Our target was a head-tail adaptor protein from Alphaproteobacteria: MNAFAAGINAIFADPNMARAALHRAGGAGDGAPVRVIFRAPDRIANWNEGRFVTDTIFIDVRVSDVAVLSTGDTFEIDGDLFEVRSDPVRDRERLCWAAEVREL

The starting binder was an antibody Fv, with a heavy and a light chain: VH: EVKLQESGGGLVQPGGSMKLSCVASGFTFSDSRMSWVRQSPEKGLEWVAEIRNKKKNYATHYAESVKGKFIISRDDSKSRLYLQMNSLRAEDTGIYYCVLYILSYLLPHYWGQGTSVTVSS VL: DIQLTQSPAFMAASPGEKVTITCSVSSSVSKVGLHWYQQKSETSPKPWIYGASNLVSGVPVRFSGSGSGTSYSLTISSMEAEDAATYYCQQHDRYSWTFGGGTKLEIK

The predicted pose of the binder on its target:
């Protein structure tokens, strides 16, 4: 395991950096437990005028935890559900998927 | 197993107030996401309000048609859900259901039998 | 506001007929939050199909659901007398729950 891969695994193990989630392929089934990095935009900066802001949320998950990540997959995090809305991008250096999600 | 029982409905005059109650058992009520849904012959099924659990700071959300006049609340120690209804009008007439939500599928899966509310002179 | 329009509002079918009920949604929604309910007289609605196509436990396999985006359907491959009921579609989008107007299905 190279130093880059060891660093990624440490980030996903860190309870301050990563969160527990359930991944469901196609949004179906009981879900598989994974750890994710949950990235939400700064809502205060996007809340100018307040009434027109839409949330843009990104989730990172290791390829070792989810070999194929597709649109229509869901993540359940602390009782909220998020759907992958566009083609995930694979970060090959970090061996991670990065996905834009929509809260349902 | 899961049981939801509504009460508190009845006849009320326009402009009046009424408080509905739902007693729950067979699940951990304090972890639940709960809603009220109403049904009338004229408008069919309508979502009314939801309340989140303590982890979500008991956040509430309302249908536009009831904002400012209905208040959803819960008492986790008694496993009860409430709906305070104020400034009632004829269009608020219907059967009011207490609903337990299954988070995994965004599914209002368990419904009570409902309590009837009639707003009439 | 997202609106759901069910068609037809009423229909009757003979035993063994194929039945299709449609739900048109005013803007594209996620099928994950698209559900169907069966309601018989004097009872509360019962979940029937969830996530557009998944049968709730105990629902007969003659029922199926399909669709995506703005168009969804519930199909009964062979009508039985016990299938007479009102069927509702419903969508869930974050803080918005919307139901269709219902389709009353009768047995001939």
């Amino acid at each position: 395991m190279n130093a880059f891969a060891a660093g990624i695994n440490a980030i996903f193990a860190d309870p301050n950096m990563a969160r527990a989630a359930l991944h469901r392929a196609g949004g179906a089934g009981d879900g598989a437990p994974v750890r994710v990095i949950f990235r939400a935009p700064d809502r205060i900066a996007n809340w100018n005028e307040g009434r027109f802001v839409t949330d843009t949320i990104f989730i990172d998950v290791r390829v070792s935890d989810v070999a194929v990540l597709s649109t229509g997959d869901t993540f359940e995090i602390d009782g909220d559900l998020f759907e992958v809305r566009s083609d995930p991008v694979r970060d090959r250096e970090r061996l991670c998927w990065a996905a834009e999600v929509r809260e349902l | 197993e899961v049981k939801l029982q509504e009460s508190g409905g009845g006849l009320v005059q326009p402009g009046g107030s009424m408080k509905l109650s739902c007693v729950a058992s067979g699940f951990t009520f304090s972890d639940s996401r709960m809603s009220w849904v109403r049904q009338s012959p004229e408008k069919g099924l309508e979502w009314v309000a939801e309340i989140r659990n303590k982890k979500k700071n008991y956040a509430t959300h309302y249908a536009e048609s009831v904002k400012g006049k209905f208040i959803i609340s819960r008492d986790d120690s008694k496993s009860r859900l409430y709906l305070q209804m104020n400034s009632l009008r004829a269009e608020d007439t219907g059967i009011y259901y207490c609903v337990l939500y299954i988070l995994s599928y965004l599914l209002p899966h368990y419904w009570g039998q409902g309590t009837s509310v009639t707003v009439s002179s | 506001d997202i609106q759901l329009t069910q068609s037809p509002a009423f229909m009757a079918a003979s035993p063994g007929e194929k039945v299709t009920i449609t739900c048109s949604v005013s803007s594209s929604v996620s099928k994950v939050g698209l559900h169907w309910y069966q309601q018989k007289s004097e009872t509360s609605p019962k979940p029937w199909i969830y996530g557009a196509s998944n049968l709730v436990s105990g629902v007969p396999v003659r029922f199926s659901g399909s669709g995506s985006g703005t168009s969804y359907s519930l199909t009964i491959s062979s009508m039985e007398a016990e299938d007479a009921a009102t069927y509702y579609c419903q969508q869930h989008d974050r803080y918005s729950w919307t139901f269709g107007g219902g389709t009353k299905l009768e047995i001939k």

We number residues sequentially along each chain. Every structure and outcome here came from computational prediction, and none was tested by experiment.

The site lay across several strands and their adjoining loops. On one side, target D78, G79 and D80 met heavy R52 and K56 in CDR-H2, through backbone hydrogen bonds and salt bridges. From CDR-H3, heavy L103 rested on target G79, and heavy L106 on target L81 and L104. On the other side, light S30 hydrogen-bonded to target E83, light V32 lay against target T74 and L104, and light D93 paired with target R102. Light R94 reached target D55 and L104.

A script chose the mutations, making each variant from the best design so far, which we will call the working design.

## Variant 1

Heavy Y105H with heavy L106M was predicted to be neutral. The tyrosine had only grazed target G29 and D30, whereas the histidine lay against target R24 and hydrogen-bonded to it and to the D30 backbone. But the methionine kept little of the leucine's packing, and heavy R52 and K56 lost their bonds to the target backbone. Gains and losses may have cancelled, and the working design stayed.

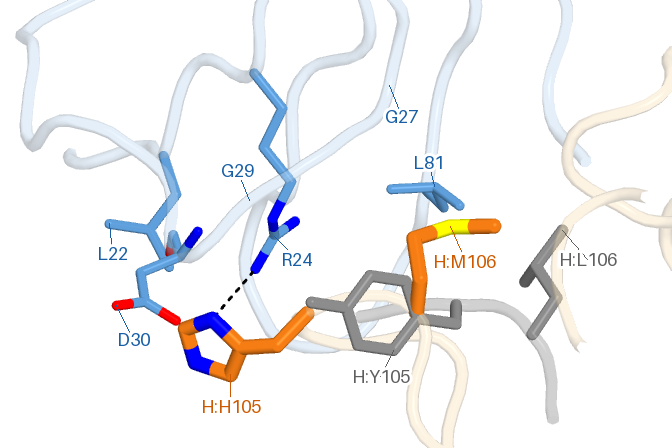
Heavy Y105H and L106M near target R24, D30 and L81, with old side chains in gray, new ones in orange and target residues in blue. Here and below, any dashes link polar atoms that lie close in one sampled model; some don't hold up in repeat predictions, and the text doesn't count them.

## Variant 2

Combining heavy S104M with light S30I gave a much poorer predicted binder. Heavy S104 had brushed target R24 and E76, and light S30 had offered its hydroxyl to target E83. Both became larger, nonpolar residues beside charged neighbours, a plausible mismatch. The variant had no reliable pose, and we could not single out either mutation.

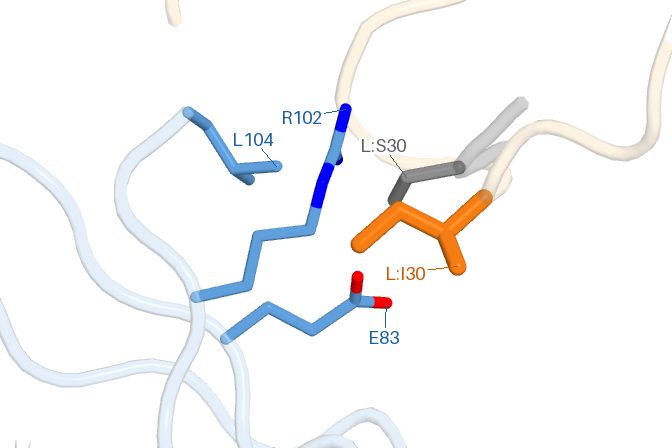
Light S30I beside target E83, R102 and L104, overlaid on the earlier pose.

## Variant 3

Light V32S alone was predicted to diminish binding sharply. The valine had rested against target T74 and L104, and with serine the binder could not be placed confidently. This position probably needed nonpolar bulk, which a small hydroxyl side chain could not supply.

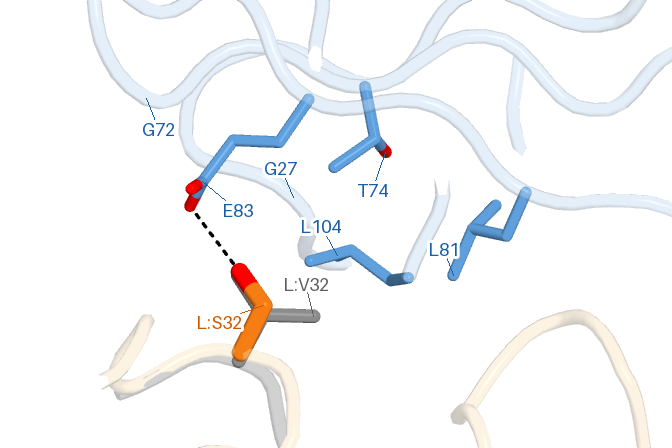
Light V32S with target T74, E83 and L104.

## Variant 4

With heavy K56Y, the binder was predicted to bind far more weakly. The lysine had formed a salt bridge with target D80 and a hydrogen bond to the D78 backbone. No dependable pose emerged for the tyrosine, suggesting that this acidic turn favored a flexible, positive partner over a neutral ring.

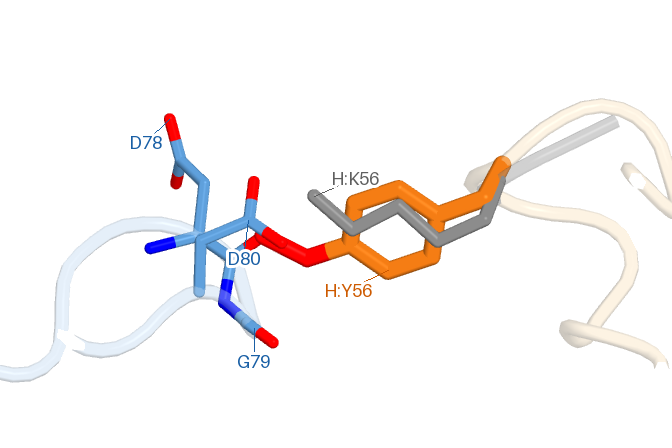
Heavy K56Y at target D78, G79 and D80.

## Variant 5

Heavy R33L together with light S30G was predicted to be deleterious. The arginine had made only glancing contact with target G79, while the serine had bonded to target E83. Losing a positive charge near the acidic turn could have mattered, as could losing the hydroxyl. The pose was uncertain, and the two effects could not be separated.

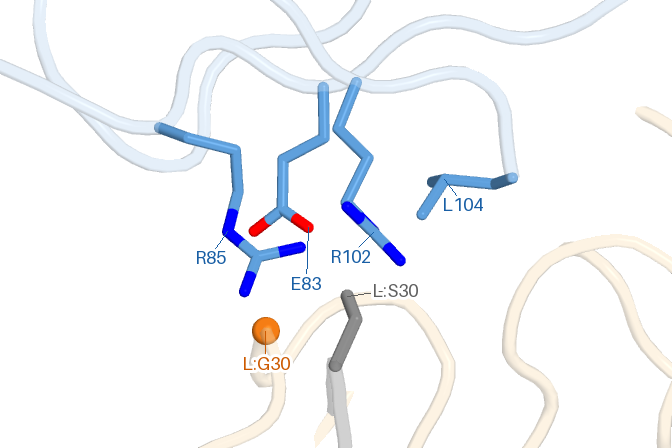
Light S30G near target E83, R85 and R102.

## Variant 6

Heavy R52N, S104D and Y105T made a far poorer predicted binder. Heavy R52 had engaged target D80 and the G79 backbone, while the other two residues had sat at the fringe. Together the mutations removed a positive charge and added a negative one near target E76, perhaps a poor fit for an acidic surface. With no trustworthy pose, that remained an inference.

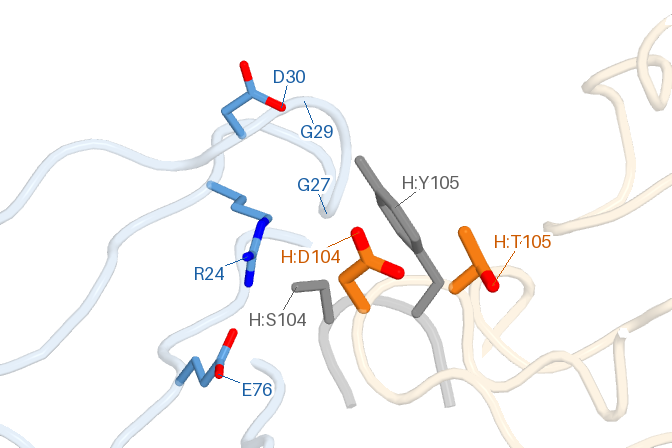
Heavy S104D and Y105T near target R24, D30 and E76.

## Variant 7

Light S30K plus light D93K was predicted to diminish binding greatly, leaving the starting sequence as our working design. The serine had bonded to target E83, and the aspartate had paired with target R102. Lysine at light 93 would set positive against positive, a likely problem, although the variant changed both positions and yielded no convincing pose.

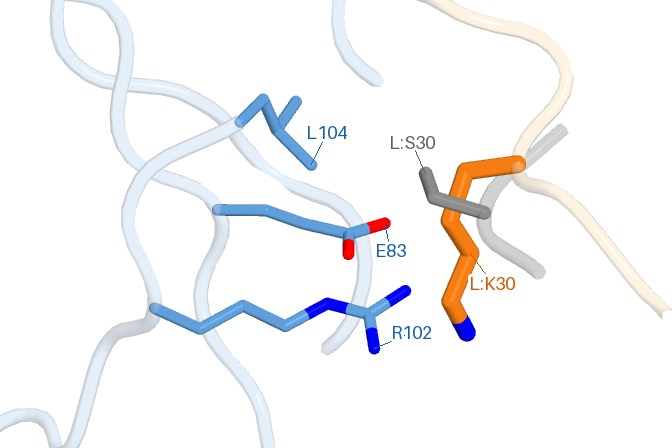
Light S30K near target E83, R102 and L104.

## Variant 8

Heavy L103F left predicted binding about the same and was not kept. The leucine had lain on target G79, but the phenylalanine merely skimmed target R24, and heavy R52 and K56 lost their hydrogen bonds to the target backbone. The contacts did not explain why these losses cost so little.

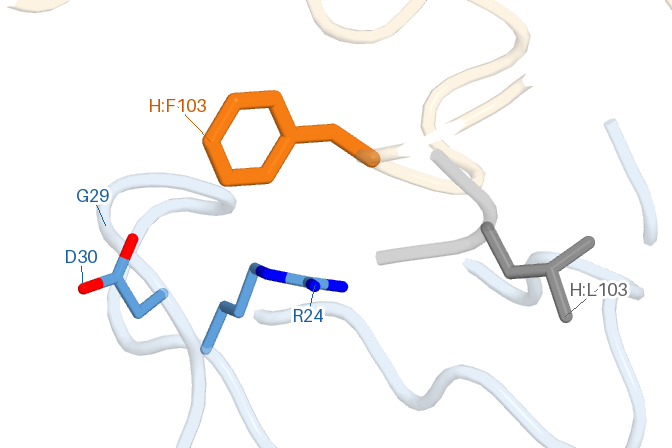
Heavy L103F with target R24, G29 and D30.

## Variant 9

Heavy P108V was predicted to boost binding, and it became the working design. Neither residue touched the target consistently, and heavy L106 actually lost its packing on target L81, so the contacts offered no explanation. Replacing proline frees the backbone, which may have let CDR-H3 settle differently.

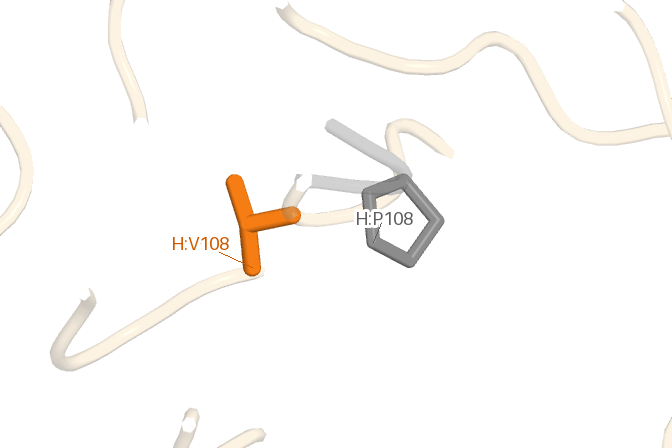
Heavy P108V, with no target residue close enough to be drawn.

## Variant 10

Heavy K55R, light V32I and light G33L together gave a better predicted binder, and all three were carried forward. In the working design, heavy K55 had paired with target D78. The arginine instead bonded to the D78 backbone and formed a salt bridge with target D80, a double role that suits its broad, charged tip.

Light V32 by now lay against target E83, and isoleucine kept that contact. Light L33 reached target L104, where glycine had made no steady contact. Elsewhere, heavy Y105 and light Y50 settled onto target A28, and light Y50 bonded to the target G29 backbone. This variant alone could not tell us which mutation mattered most.

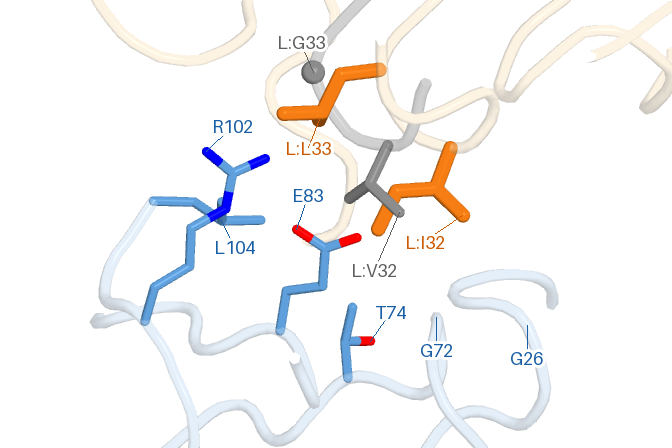
Light V32I and G33L near target T74, E83 and L104.

## Variant 11

Heavy L103V was predicted to be beneficial and joined the working design. The leucine had rested on target G79, and the valine touched both G79 and E76, although heavy Y105 lost its contact with target A28. A short, branched side chain apparently fitted this spot more snugly than a longer one.

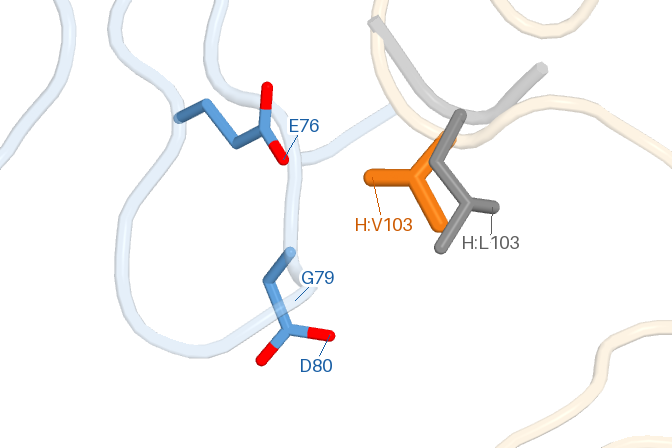
Heavy L103V against target E76, G79 and D80.

## Variant 12

The heavy R55L variant was predicted to bind more weakly and was set aside. Leucine lay against target D78, but it could make neither the arginine's backbone hydrogen bond nor its salt bridge with target D80. Nonpolar contact seemed an inadequate substitute at this acidic turn.

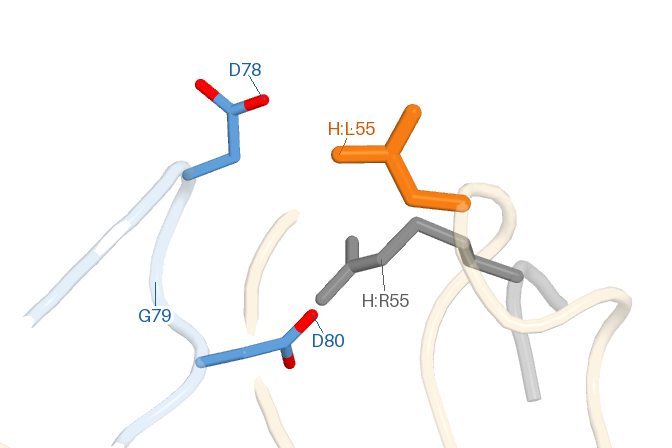
Heavy R55L beside target D78, G79 and D80.

## Variant 13

Light D93Q was predicted to be strongly deleterious. The aspartate had formed a salt bridge with target R102, which the glutamine scarcely reached. Glutamine is polar but uncharged, so this single mutation suggested that the negative charge mattered. It also strengthened our suspicion of light D93K in variant 7.

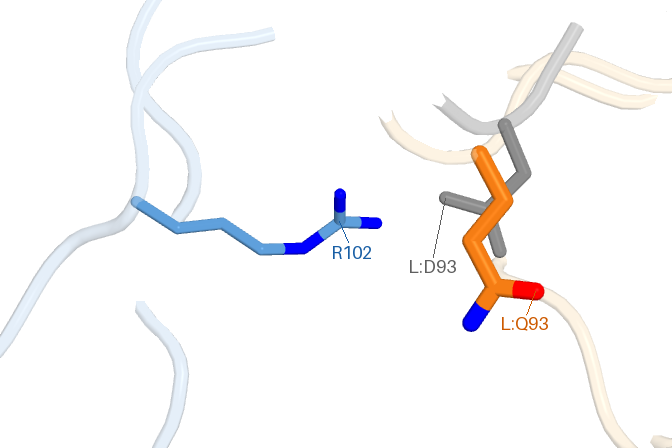
Light D93Q facing target R102.

## Variant 14

Heavy V103L with light I32S produced a much poorer predicted binder. The restored leucine kept target G79 but lost E76. The serine gave up packing on target E83 for a hydrogen bond to the G72 backbone, and heavy L106 regained target L81. Those new contacts apparently did not compensate. Leucine at heavy 103 and serine at light 32 had each been disfavored in earlier single comparisons, so both may have contributed.

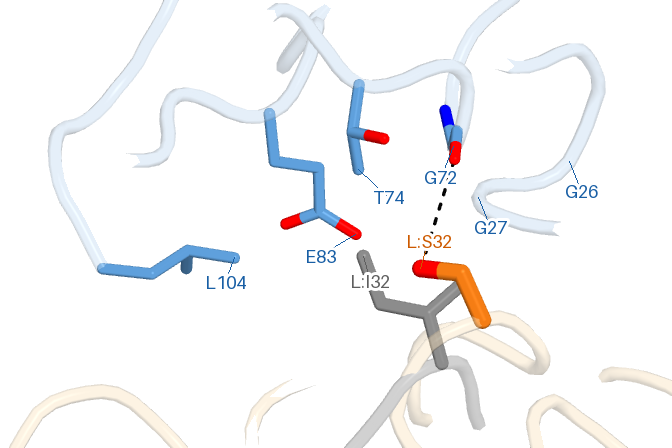
Light I32S near target G72, T74 and E83.

## Variant 15

Heavy Y101E and light S96P together were predicted to boost binding, giving a new working design. Neither position contacted the target steadily, before or after. However, light D93 gained a backbone hydrogen bond to target R102. Proline may have stiffened CDR-L3 in a helpful shape, but neither mutation was tried alone.

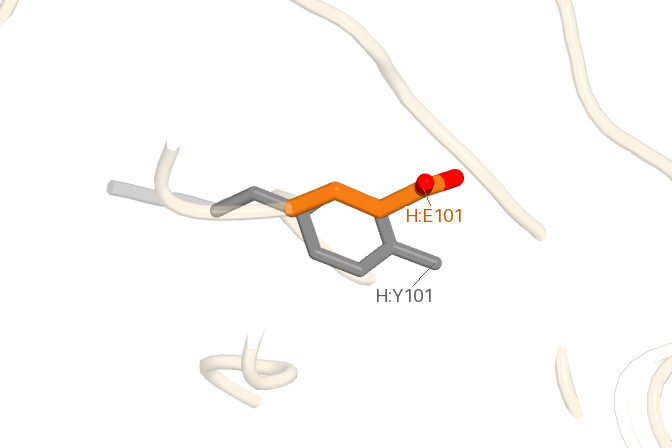
Heavy Y101E, with no target residue near enough to be drawn.

## Variant 16

With heavy R55K, heavy E101R and light D93Y, the binder was predicted to bind much more weakly. Heavy R55 had gripped target D78 and D80, heavy E101 had made no steady contact, and light D93 had held target R102. No reliable pose remained. Removing the charge at light 93 was a likely contributor, given variant 13, but the other mutations could also have hurt.

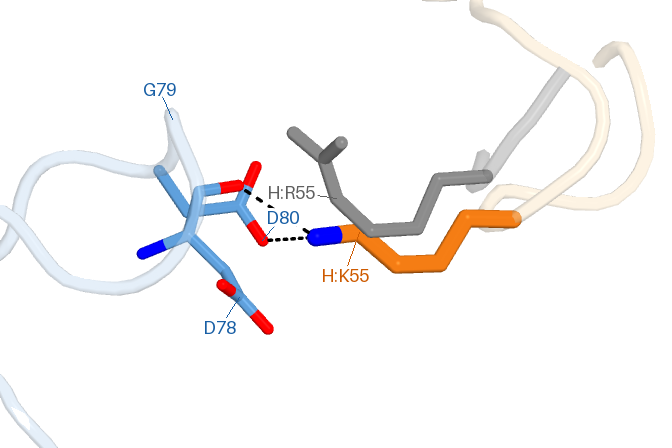
Heavy R55K near target D78, G79 and D80.

## Variant 17

Heavy R55K by itself was predicted to diminish binding substantially, so arginine stayed. Like arginine, the lysine bonded to the target D78 backbone and paired with D80, and it also lay against D80. These local contacts did not explain the drop. Across the interface, light D93 came close to the similarly negative target E83, perhaps reflecting an unfavorable shift in the pose.

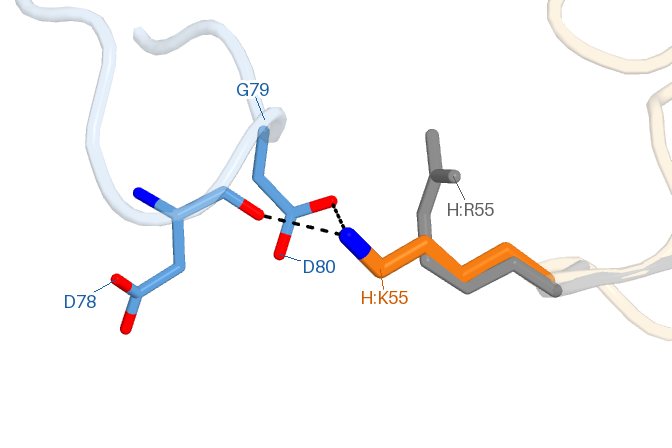
Heavy R55K at target D78, G79 and D80, with the old binder overlaid on the new pose.

## The final design

The best design overall was variant 15: VH: EVKLQESGGGLVQPGGSMKLSCVASGFTFSDSRMSWVRQSPEKGLEWVAEIRNKRKNYATHYAESVKGKFIISRDDSKSRLYLQMNSLRAEDTGIYYCVLEIVSYLLVHYWGQGTSVTVSS VL: DIQLTQSPAFMAASPGEKVTITCSVSSSVSKILLHWYQQKSETSPKPWIYGASNLVSGVPVRFSGSGSGTSYSLTISSMEAEDAATYYCQQHDRYPWTFGGGTKLEIK

It carried heavy K55R, Y101E, L103V and P108V, and light V32I, G33L and S96P. It was a far better predicted binder than the start, with a confidently modelled interface.

Heavy R55 and K56 shared target D80, with R55 also bonding to the D78 backbone and K56 reaching target E103. Heavy V103 rested on target E76 and L81, and heavy L106 on target G27. Heavy L107 and light L33 lay against target L104, whose backbone bonded to heavy R33. Light S30 and I32 met target E83, and light D93 held target R102.

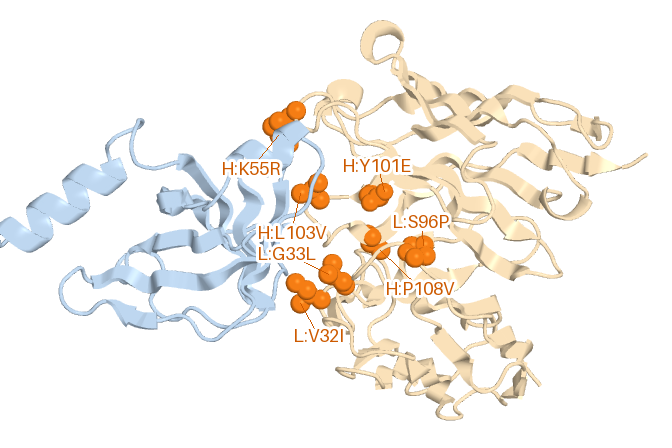
The final complex, with the target in pale blue, the binder in pale orange and side chains differing from the start as orange spheres.

So what did this target want? The predictions favored positive charge at the D78–D80 turn, specifically arginine at heavy 55 and lysine at heavy 56, and an aspartate at light 93 opposite target R102. Between these anchors, they favored branched nonpolar side chains: valine at heavy 103, valine or isoleucine at light 32 and, less certainly, leucine at light 33. Away from the contacts, they favored heavy V108 and the pair of heavy E101 and light P96.

They disfavored removing the anchoring charges, putting serine at light 32, or treating lysine as equivalent to arginine at heavy 55. They also leaned toward keeping the hydroxyl of light S30 for target E83, although that position was only ever changed alongside others.